The target is a DUF2147 domain-containing protein from Hyphomicrobiales. Its modelled binding site is a stretch of β-strands together with an adjoining loop rich in glycine and hydrophobic residues.

Target sequence: MNVVRLRLALTAFLMTTSPSLADDVLGTWSRDNGAVHVKFDTCGDAICGNIAWLKPGANTKAKVGQRLFYDMRPDGTNSWTGRAVNPDNGSIYSGKMAIEGSTLSTSGCIIGGLICKSANWRRVP

The binder is a nanobody, which starts as: QLQLVESGGGLVQAGGSMRLSCAASRNIEKDTVGWHRQAPGKQRELVAKILGRMKDYADSVKGRFTISRDNTKNTVYLQMNSLKVEDTAVYYCAAFSESEDKIYWGQGTQVTVSS

Structure prediction before any mutation:
Amino acid sequence: MNVVRLRLALTAFLMTTSPSLADDVLGTWSRDNGAVHVKFDTCGDAICGNIAWLKPGANTKAKVGQRLFYDMRPDGTNSWTGRAVNPDNGSIYSGKMAIEGSTLSTSGCIIGGLICKSANWRRVP
Amino acid sequence: QLQLVESGGGLVQAGGSMRLSCAASRNIEKDTVGWHRQAPGKQRELVAKILGRMKDYADSVKGRFTISRDNTKNTVYLQMNSLKVEDTAVYYCAAFSESEDKIYWGQGTQVTVSS
């Protein structure tokens, strides 16, 4: 009678995180409200974000190809600061954006003004 | 709907201190609240603003003015120290509601700094 010895191997689960995709803002992101996609690309020595898609029938003056984010520059790990534009009225914002996990957060206030806005985005493959 | 009522203005000697209050008719914890001022012959300028824990000040008042909020009283304060004659202005409280996309203004309170 052969006794089969079951050896319990403690497999250490090597949790490899791949933060490079989560740290990289380049590419296309969808706003959580489903209304707009923005594509971030390099523009000179900074990052710009242009509208890549708009939900049909959206009540907006915005158009595909329009720049929403510009002069975005690294400001810490997975974060950037720069400028944003409201496409409906042309107002300029001092903006911040940051990646945490699979979410891009953007926020900003009108320069020298009281109006502040924020949004959350998810990556589009 | 939001109503803002300023109080605490008046006459003060240069080098003195004064605290302005802005009482809101509802909770303003999620609003951006600011103090603006308009001196005679000048344009209205943002002096200080608060949103959550974020505070920001005009360069001309940094180190002398402090904005703060008491959410239990729906009130925002502007503590003004080391007052100068050039701080003389009408001070306005304003709040921006992101959800309504609207700015609400108070009626203003006069601050006069005498030499």
């Amino acid at each position: 009678m052969n006794v089969v010895r079951l050896r319990l191997a403690l497999t250490a689960f090597l949790m490899t995180t791949s933060p490079s995709l989560a740290d990289d803002v380049l590419g296309t992101w969808s706003r959580d409200n489903g209304a707009v996609h923005v594509k971030f690309d390099t523009c000179g020595d900074a990052i710009c974000g242009n509208i890549a898609w708009l939900k049909p029938g959206a009540n907006t003056k915005a158009k595909v190809g329009q720049r929403l984010f510009y002069d975005m520059r690294p400001d810490g790990t997975n974060s950037w600061t720069g400028r944003a534009v409201n496409p409906d009225n042309g107002s300029i914002y001092s903006g911040k954006m940051a990646i945490e996990g699979s979410t891009l957060s953007t926020s900003g206030c009108i320069i020298g003004g009281l109006i502040c806005k924020s949004a959350n985005w998810r990556r589009v493959p | 709907q939001l109503q803002l009522v300023e109080s605490g203005g008046g006459l003060v000697q240069a080098g003195g201190s004064m605290r302005l209050s802005c009482a809101a008719s509802r909770n303003i914890e999620k609003d951006t609240v600011g103090w603006h001022r308009q001196a005679p012959g000048k344009q209205r300028e943002l002096v200080a603003k608060i949103l959550g824990r974020m505070k920001d000040y005009a360069d001309s008042v940094k180190g002398r003015f402090t904005i703060s909020r008491d959410n239990t009283k729906n009130t925002v304060y502007l503590q003004m120290n080391s007052l100068k004659v050039e701080d003389t202005a009408v001070y306005y409280c304003a709040a921006f509601s992101e959800s309504e996309d609207k700015i609400y203004w108070g009626q203003g309170t006069q601050v006069t700094v005498s030499s």

Residues are numbered sequentially along each chain, not by an antibody scheme. All structures and binding outcomes here are computer predictions, not measurements. Each mutant is compared with the incumbent, the best design so far.

The first substitution is D101→Q in the binder's CDR3. The starting design has no reliable placement on the target, so the aspartate has no assignable partners. Predicted binding is reduced. The mutant cannot be placed either, leaving no contacts to explain the cost of removing the charge.

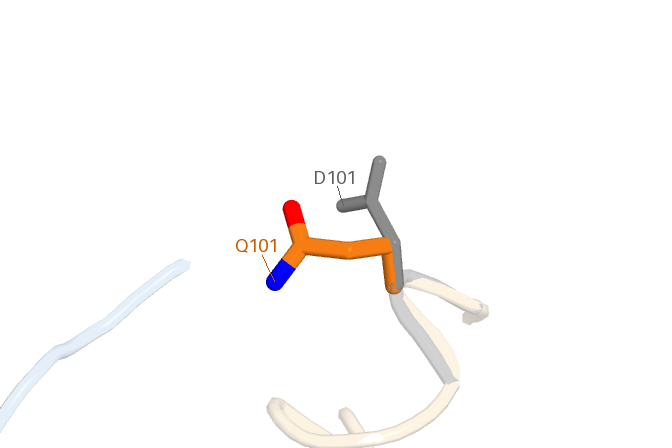
Binder D101→Q, with the old side chain gray and the new one orange; target residues are blue in close-ups, but none is near enough to appear here. The close-ups each come from a single predicted structure, whose polar contacts are dashed; some don't hold up in repeat predictions, and the text doesn't count them.

D101→E keeps the charge of the same unplaced aspartate and adds a methylene. Predicted affinity decreases, and D101 stays. The pose remains uncertain, so the cause is unclear.

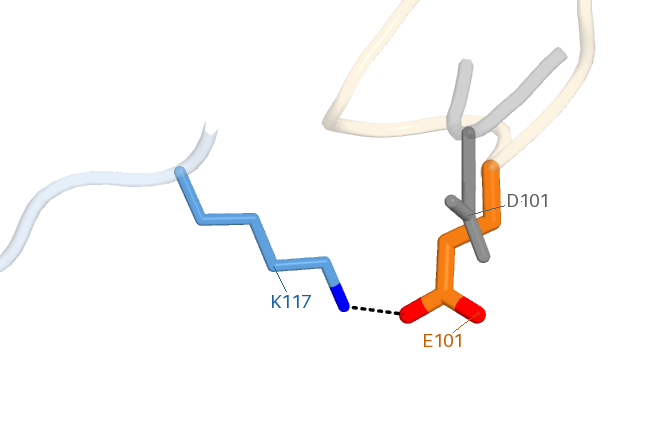
Binder D101→E, with target K117.

In CDR2, G52→N gives a side chain to a glycine that likewise has no defined partners. Predicted binding is improved, and this mutant becomes the incumbent. The nanobody now has a credible pose, with N52 just grazing target S105. So light a contact hardly explains the gain; replacing a flexible glycine may help set the loop's shape.

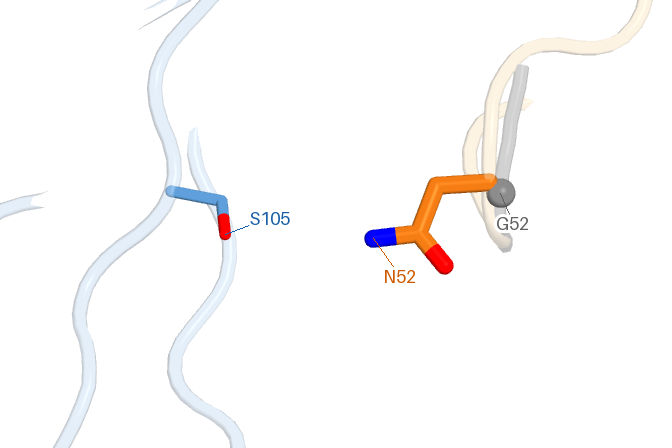
Binder G52→N, with target S105.

T32→V swaps a hydroxyl for a methyl in CDR1, where the threonine rests against target L114 and C116. By the model, this mutant is less likely to bind. It loses its dependable pose. Since the two side chains are similar in shape, the hydroxyl may matter, although it makes no evident hydrogen bond to the target.

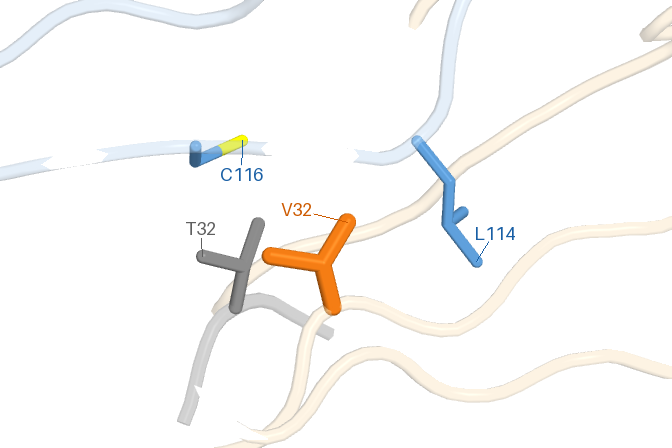
Binder T32→V, with target L114 and C116.

L51→A shortens a CDR2 leucine that lies against target C116. Predicted binding is essentially unchanged, and the incumbent keeps L51. Alanine still reaches C116, binder N52 gains hydrogen bonds to target N120 and the A119 backbone, and binder I103 meets target L114. However, binder E98 loses its hydrogen bond to target S118, so gains and losses may cancel.

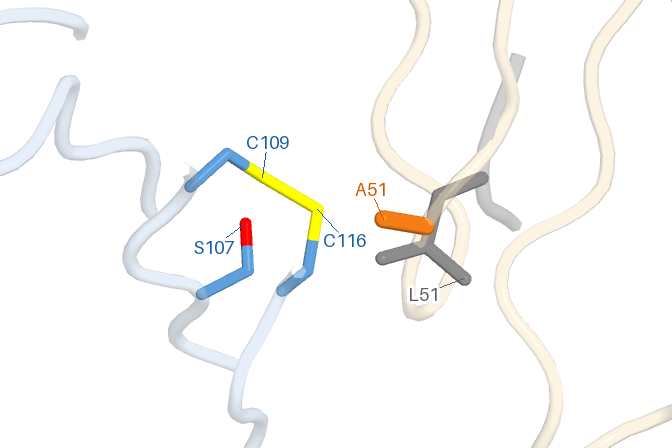
Binder L51→A, with target S107, C109 and C116.

Further along CDR2, M54→H replaces a methionine that leans on target K96. Predicted affinity decreases sharply. The model can no longer place the binder with confidence, perhaps because a polar imidazole is a poor substitute for a flexible, nonpolar chain beside the lysine's hydrocarbon stem.

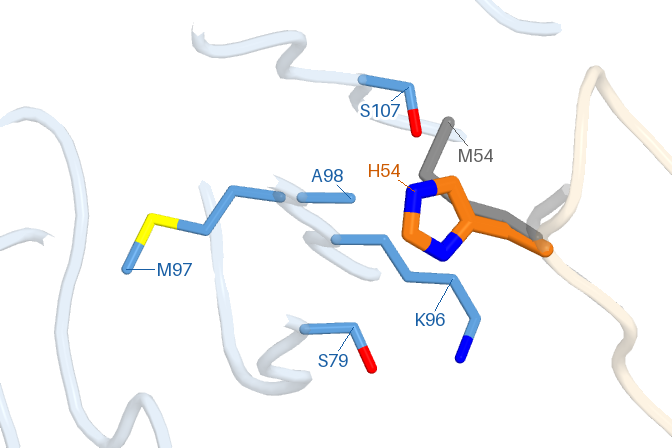
Binder M54→H, with target residues including K96, M97 and A98.

R53→S shrinks the neighbouring arginine, which only brushes target E100. Predicted binding is reduced. The pose becomes uncertain, suggesting that the larger side chain contributes more than its faint contact implies.

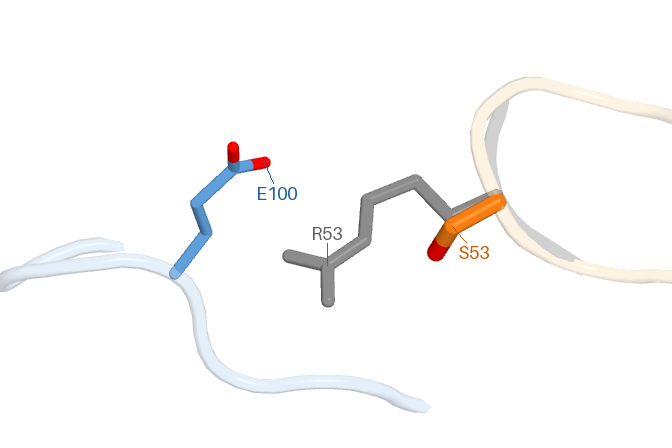
Binder R53→S, with target E100.

M54→F puts a phenyl ring in place of the methionine beside target K96. The mutant is more likely to bind, by the model, and takes over as incumbent. F54 keeps that contact and spreads across target M97, A98, S105 and S107. A flat, nonpolar ring plausibly covers this strand surface better than a thin chain does.

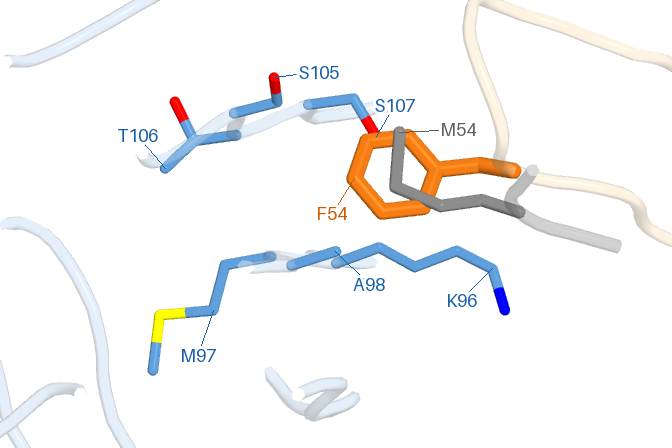
Binder M54→F, with target K96 to A98 and S105 to S107.

F54→L exchanges the ring lying across those strands for a branched aliphatic group. Predicted affinity decreases, so F54 stays. Leucine covers much of the same patch and adds target T106, but misses target K96. Elsewhere, binder K49 shifts from target L114 to C116, while binder L51 and N52 gain contacts with target S118 and N120, respectively. These apparently cannot make up for the ring's reach.

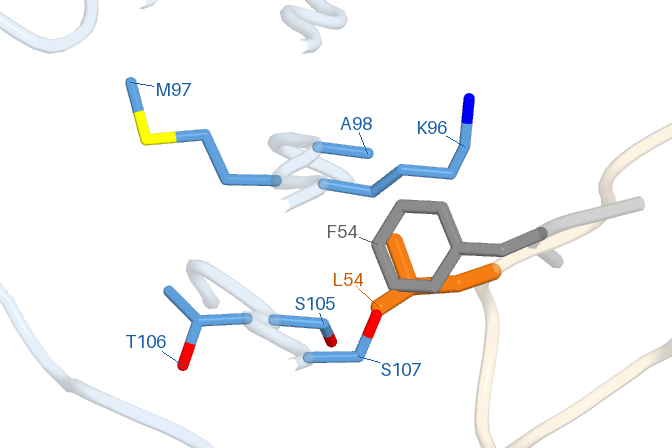
Binder F54→L, with target K96 to A98 and S105 to S107.

R53→G removes a side chain that, in the present incumbent, lies against target E100, forms a salt bridge with it and hydrogen-bonds to target S105. Predicted binding is greatly reduced. Glycine holds no lasting contact with the target, and it may also loosen the loop that presents F54.

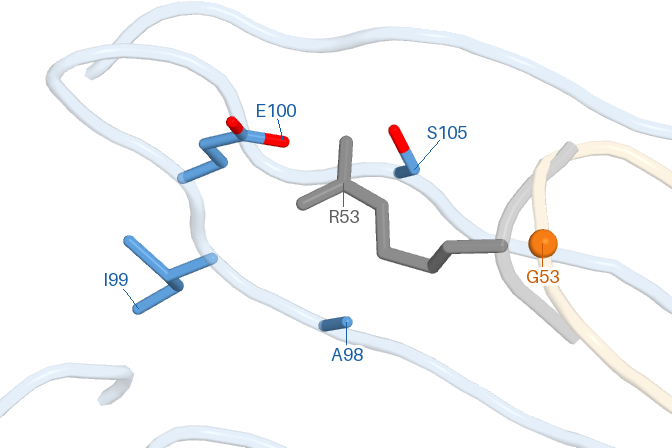
Binder R53→G, with target A98, I99, E100 and S105.

L51→A returns, again trimming the leucine at target C116, but now in a binder carrying F54. This time predicted affinity increases, and the substitution is carried forward. A51 retains its contact, binder K49 joins it at C116, and binder N52 hydrogen-bonds to target N120 and the A119 backbone. The smaller residue probably lets CDR2 settle against the strands. The E98 hydrogen bond is not among the losses this time, which may help explain why one substitution fares differently in two backgrounds.

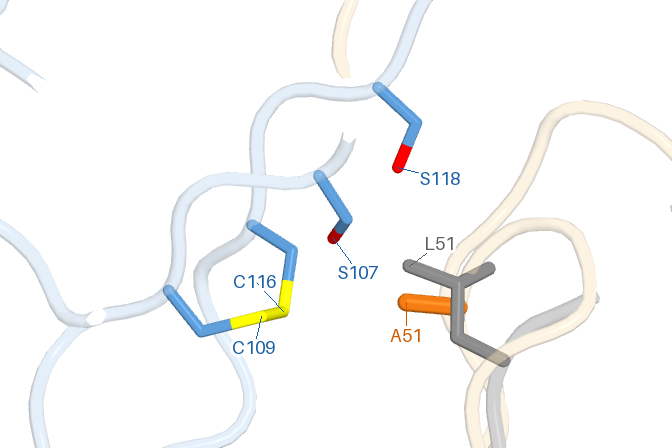
Binder L51→A, with target S107, C109, C116 and S118.

In CDR3, F96→Y adds a hydroxyl to a ring that contacts target L114, I115 and C116. Predicted binding stays about level, and F96 is retained. Tyrosine gives up C116 but holds L114 and I115, suggesting that these two hydrophobic partners matter most to the ring.

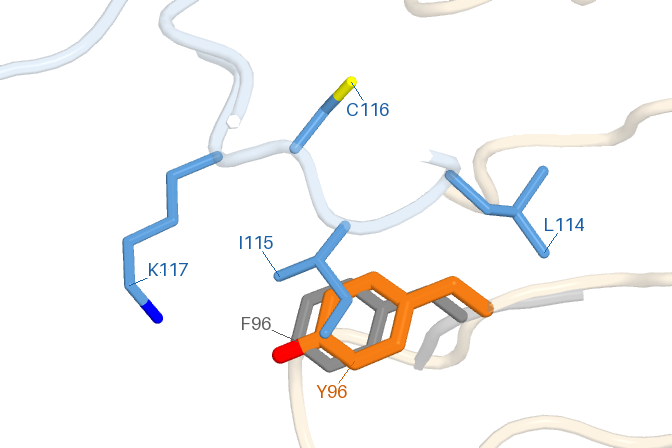
Binder F96→Y, with target L114 to K117.

F54→R introduces a positive charge where the phenylalanine covers target K96 to A98 and S105 to S107. The model makes this mutant far less likely to bind. No trustworthy pose remains. Arginine is costly to bury, and the target's K96 may also repel it.

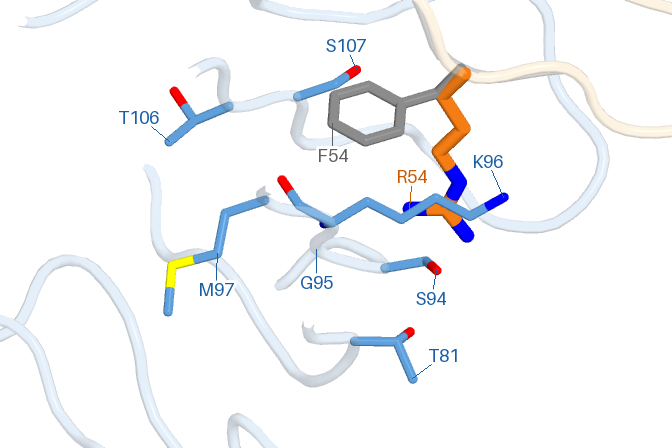
Binder F54→R, with target residues including K96, M97, T106 and S107.

F54→Y keeps the ring that covers this patch and adds a hydroxyl at its tip. Predicted affinity falls steeply. Again the binder cannot be reliably placed. Possibly the hydroxyl has no room, or would be buried without a partner, even though the same addition is tolerated at binder position 96.

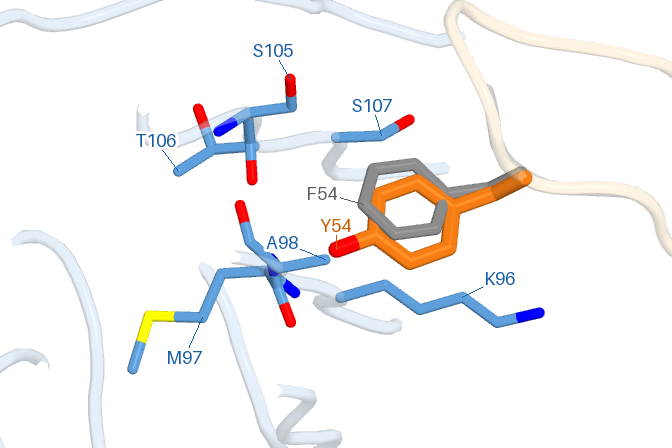
Binder F54→Y, with target K96 to A98 and S105 to S107.

R53→I puts a branched hydrocarbon in place of the arginine, which contacts target E100 and S105 through packing, a salt bridge and a hydrogen bond. Predicted binding is improved, giving a new incumbent. Isoleucine sits against both residues without either polar bond, while binder F96 loses touch with target C116. Taken with the serine and glycine results, this suggests that position 53 needs bulk more than charge. An exposed salt bridge often earns little, because water already satisfies both partners.

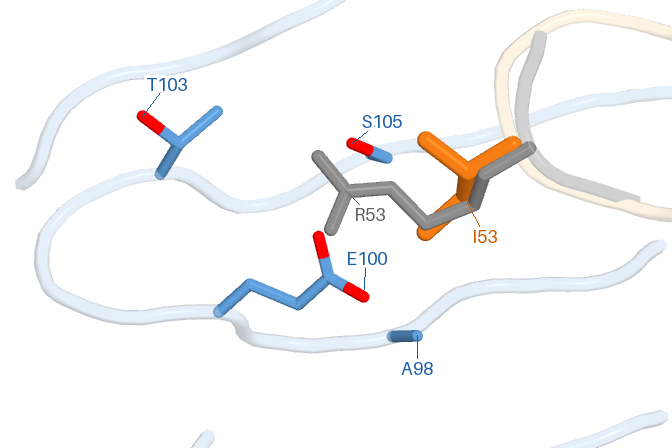
Binder R53→I, with target A98, E100, T103 and S105.

G34→K adds a long, charged side chain at a CDR1 glycine that scarcely reaches target L114. A large drop in predicted affinity follows. Lysine makes no better contact, and although binder F96 regains target C116, binder T32 and H36 lose target L114 and binder L46 loses target G113. The lysine probably crowds the space that receives the target's loop.

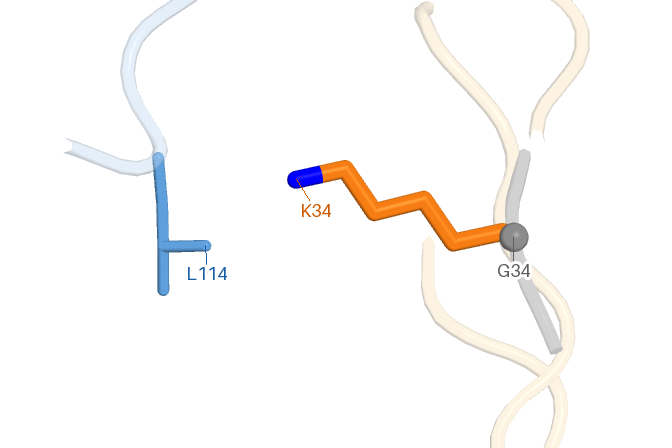
Binder G34→K, with target L114.

A94→V enlarges a residue at the base of CDR3 that also only skims target L114. Predicted binding is reduced, and A94 stays. Valine does press against L114, but binder H36 loses that contact and binder I53 loses target E100. The added bulk seems to buy one contact by disturbing the wider fit.

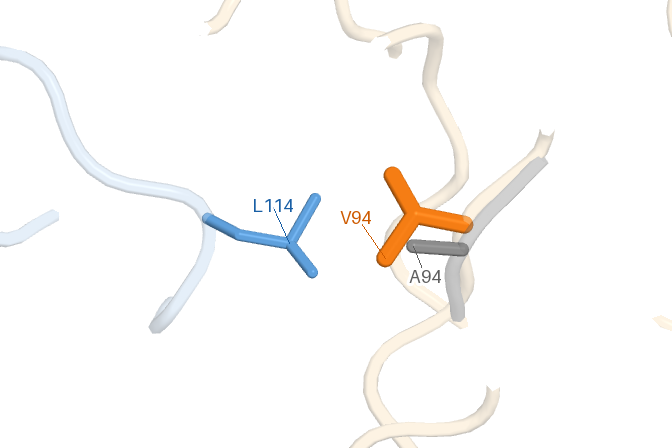
Binder A94→V, with target L114.

The best design overall carries L51→A, G52→N, R53→I and M54→F, all in CDR2. Its predicted binding is greatly improved over the start, and its interface is modelled with confidence.

Final sequence: QLQLVESGGGLVQAGGSMRLSCAASRNIEKDTVGWHRQAPGKQRELVAKIANIFKDYADSVKGRFTISRDNTKNTVYLQMNSLKVEDTAVYYCAAFSESEDKIYWGQGTQVTVSS

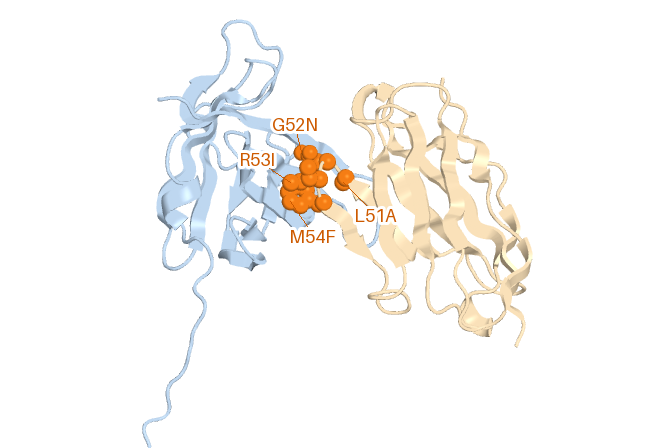
The whole final complex, with the target pale blue, the binder pale orange and the side chains that differ from the start as orange spheres.

The predictions favor a binder that fits CDR2 to the target's strands. That means a small residue at binder position 51, at least alongside F54, and an asparagine at 52, which hydrogen-bonds to target N120 and the backbones of T106 and A119. Binder position 53 does best with a substantial side chain, such as isoleucine, against target E100 and S105. At binder position 54, phenylalanine is preferred to aliphatic chains, while histidine, arginine and tyrosine are strongly disfavored. Nearby, binder D56 forms a salt bridge with target K96, though its contribution is untested.

The predictions also favor a cradle for the target's loop. Binder T32, H36, F96 and I103 surround target L114, binder L46 and K49 meet target G113, and binder E98 contacts the following K117 and S118. Within the binder, threonine is preferred to valine at 32, and either phenylalanine or tyrosine serves at 96. The changes to avoid, by the model, are shrinking position 53, adding polarity at 54, and enlarging G34 or A94, whose small size appears to leave room for the target's L114.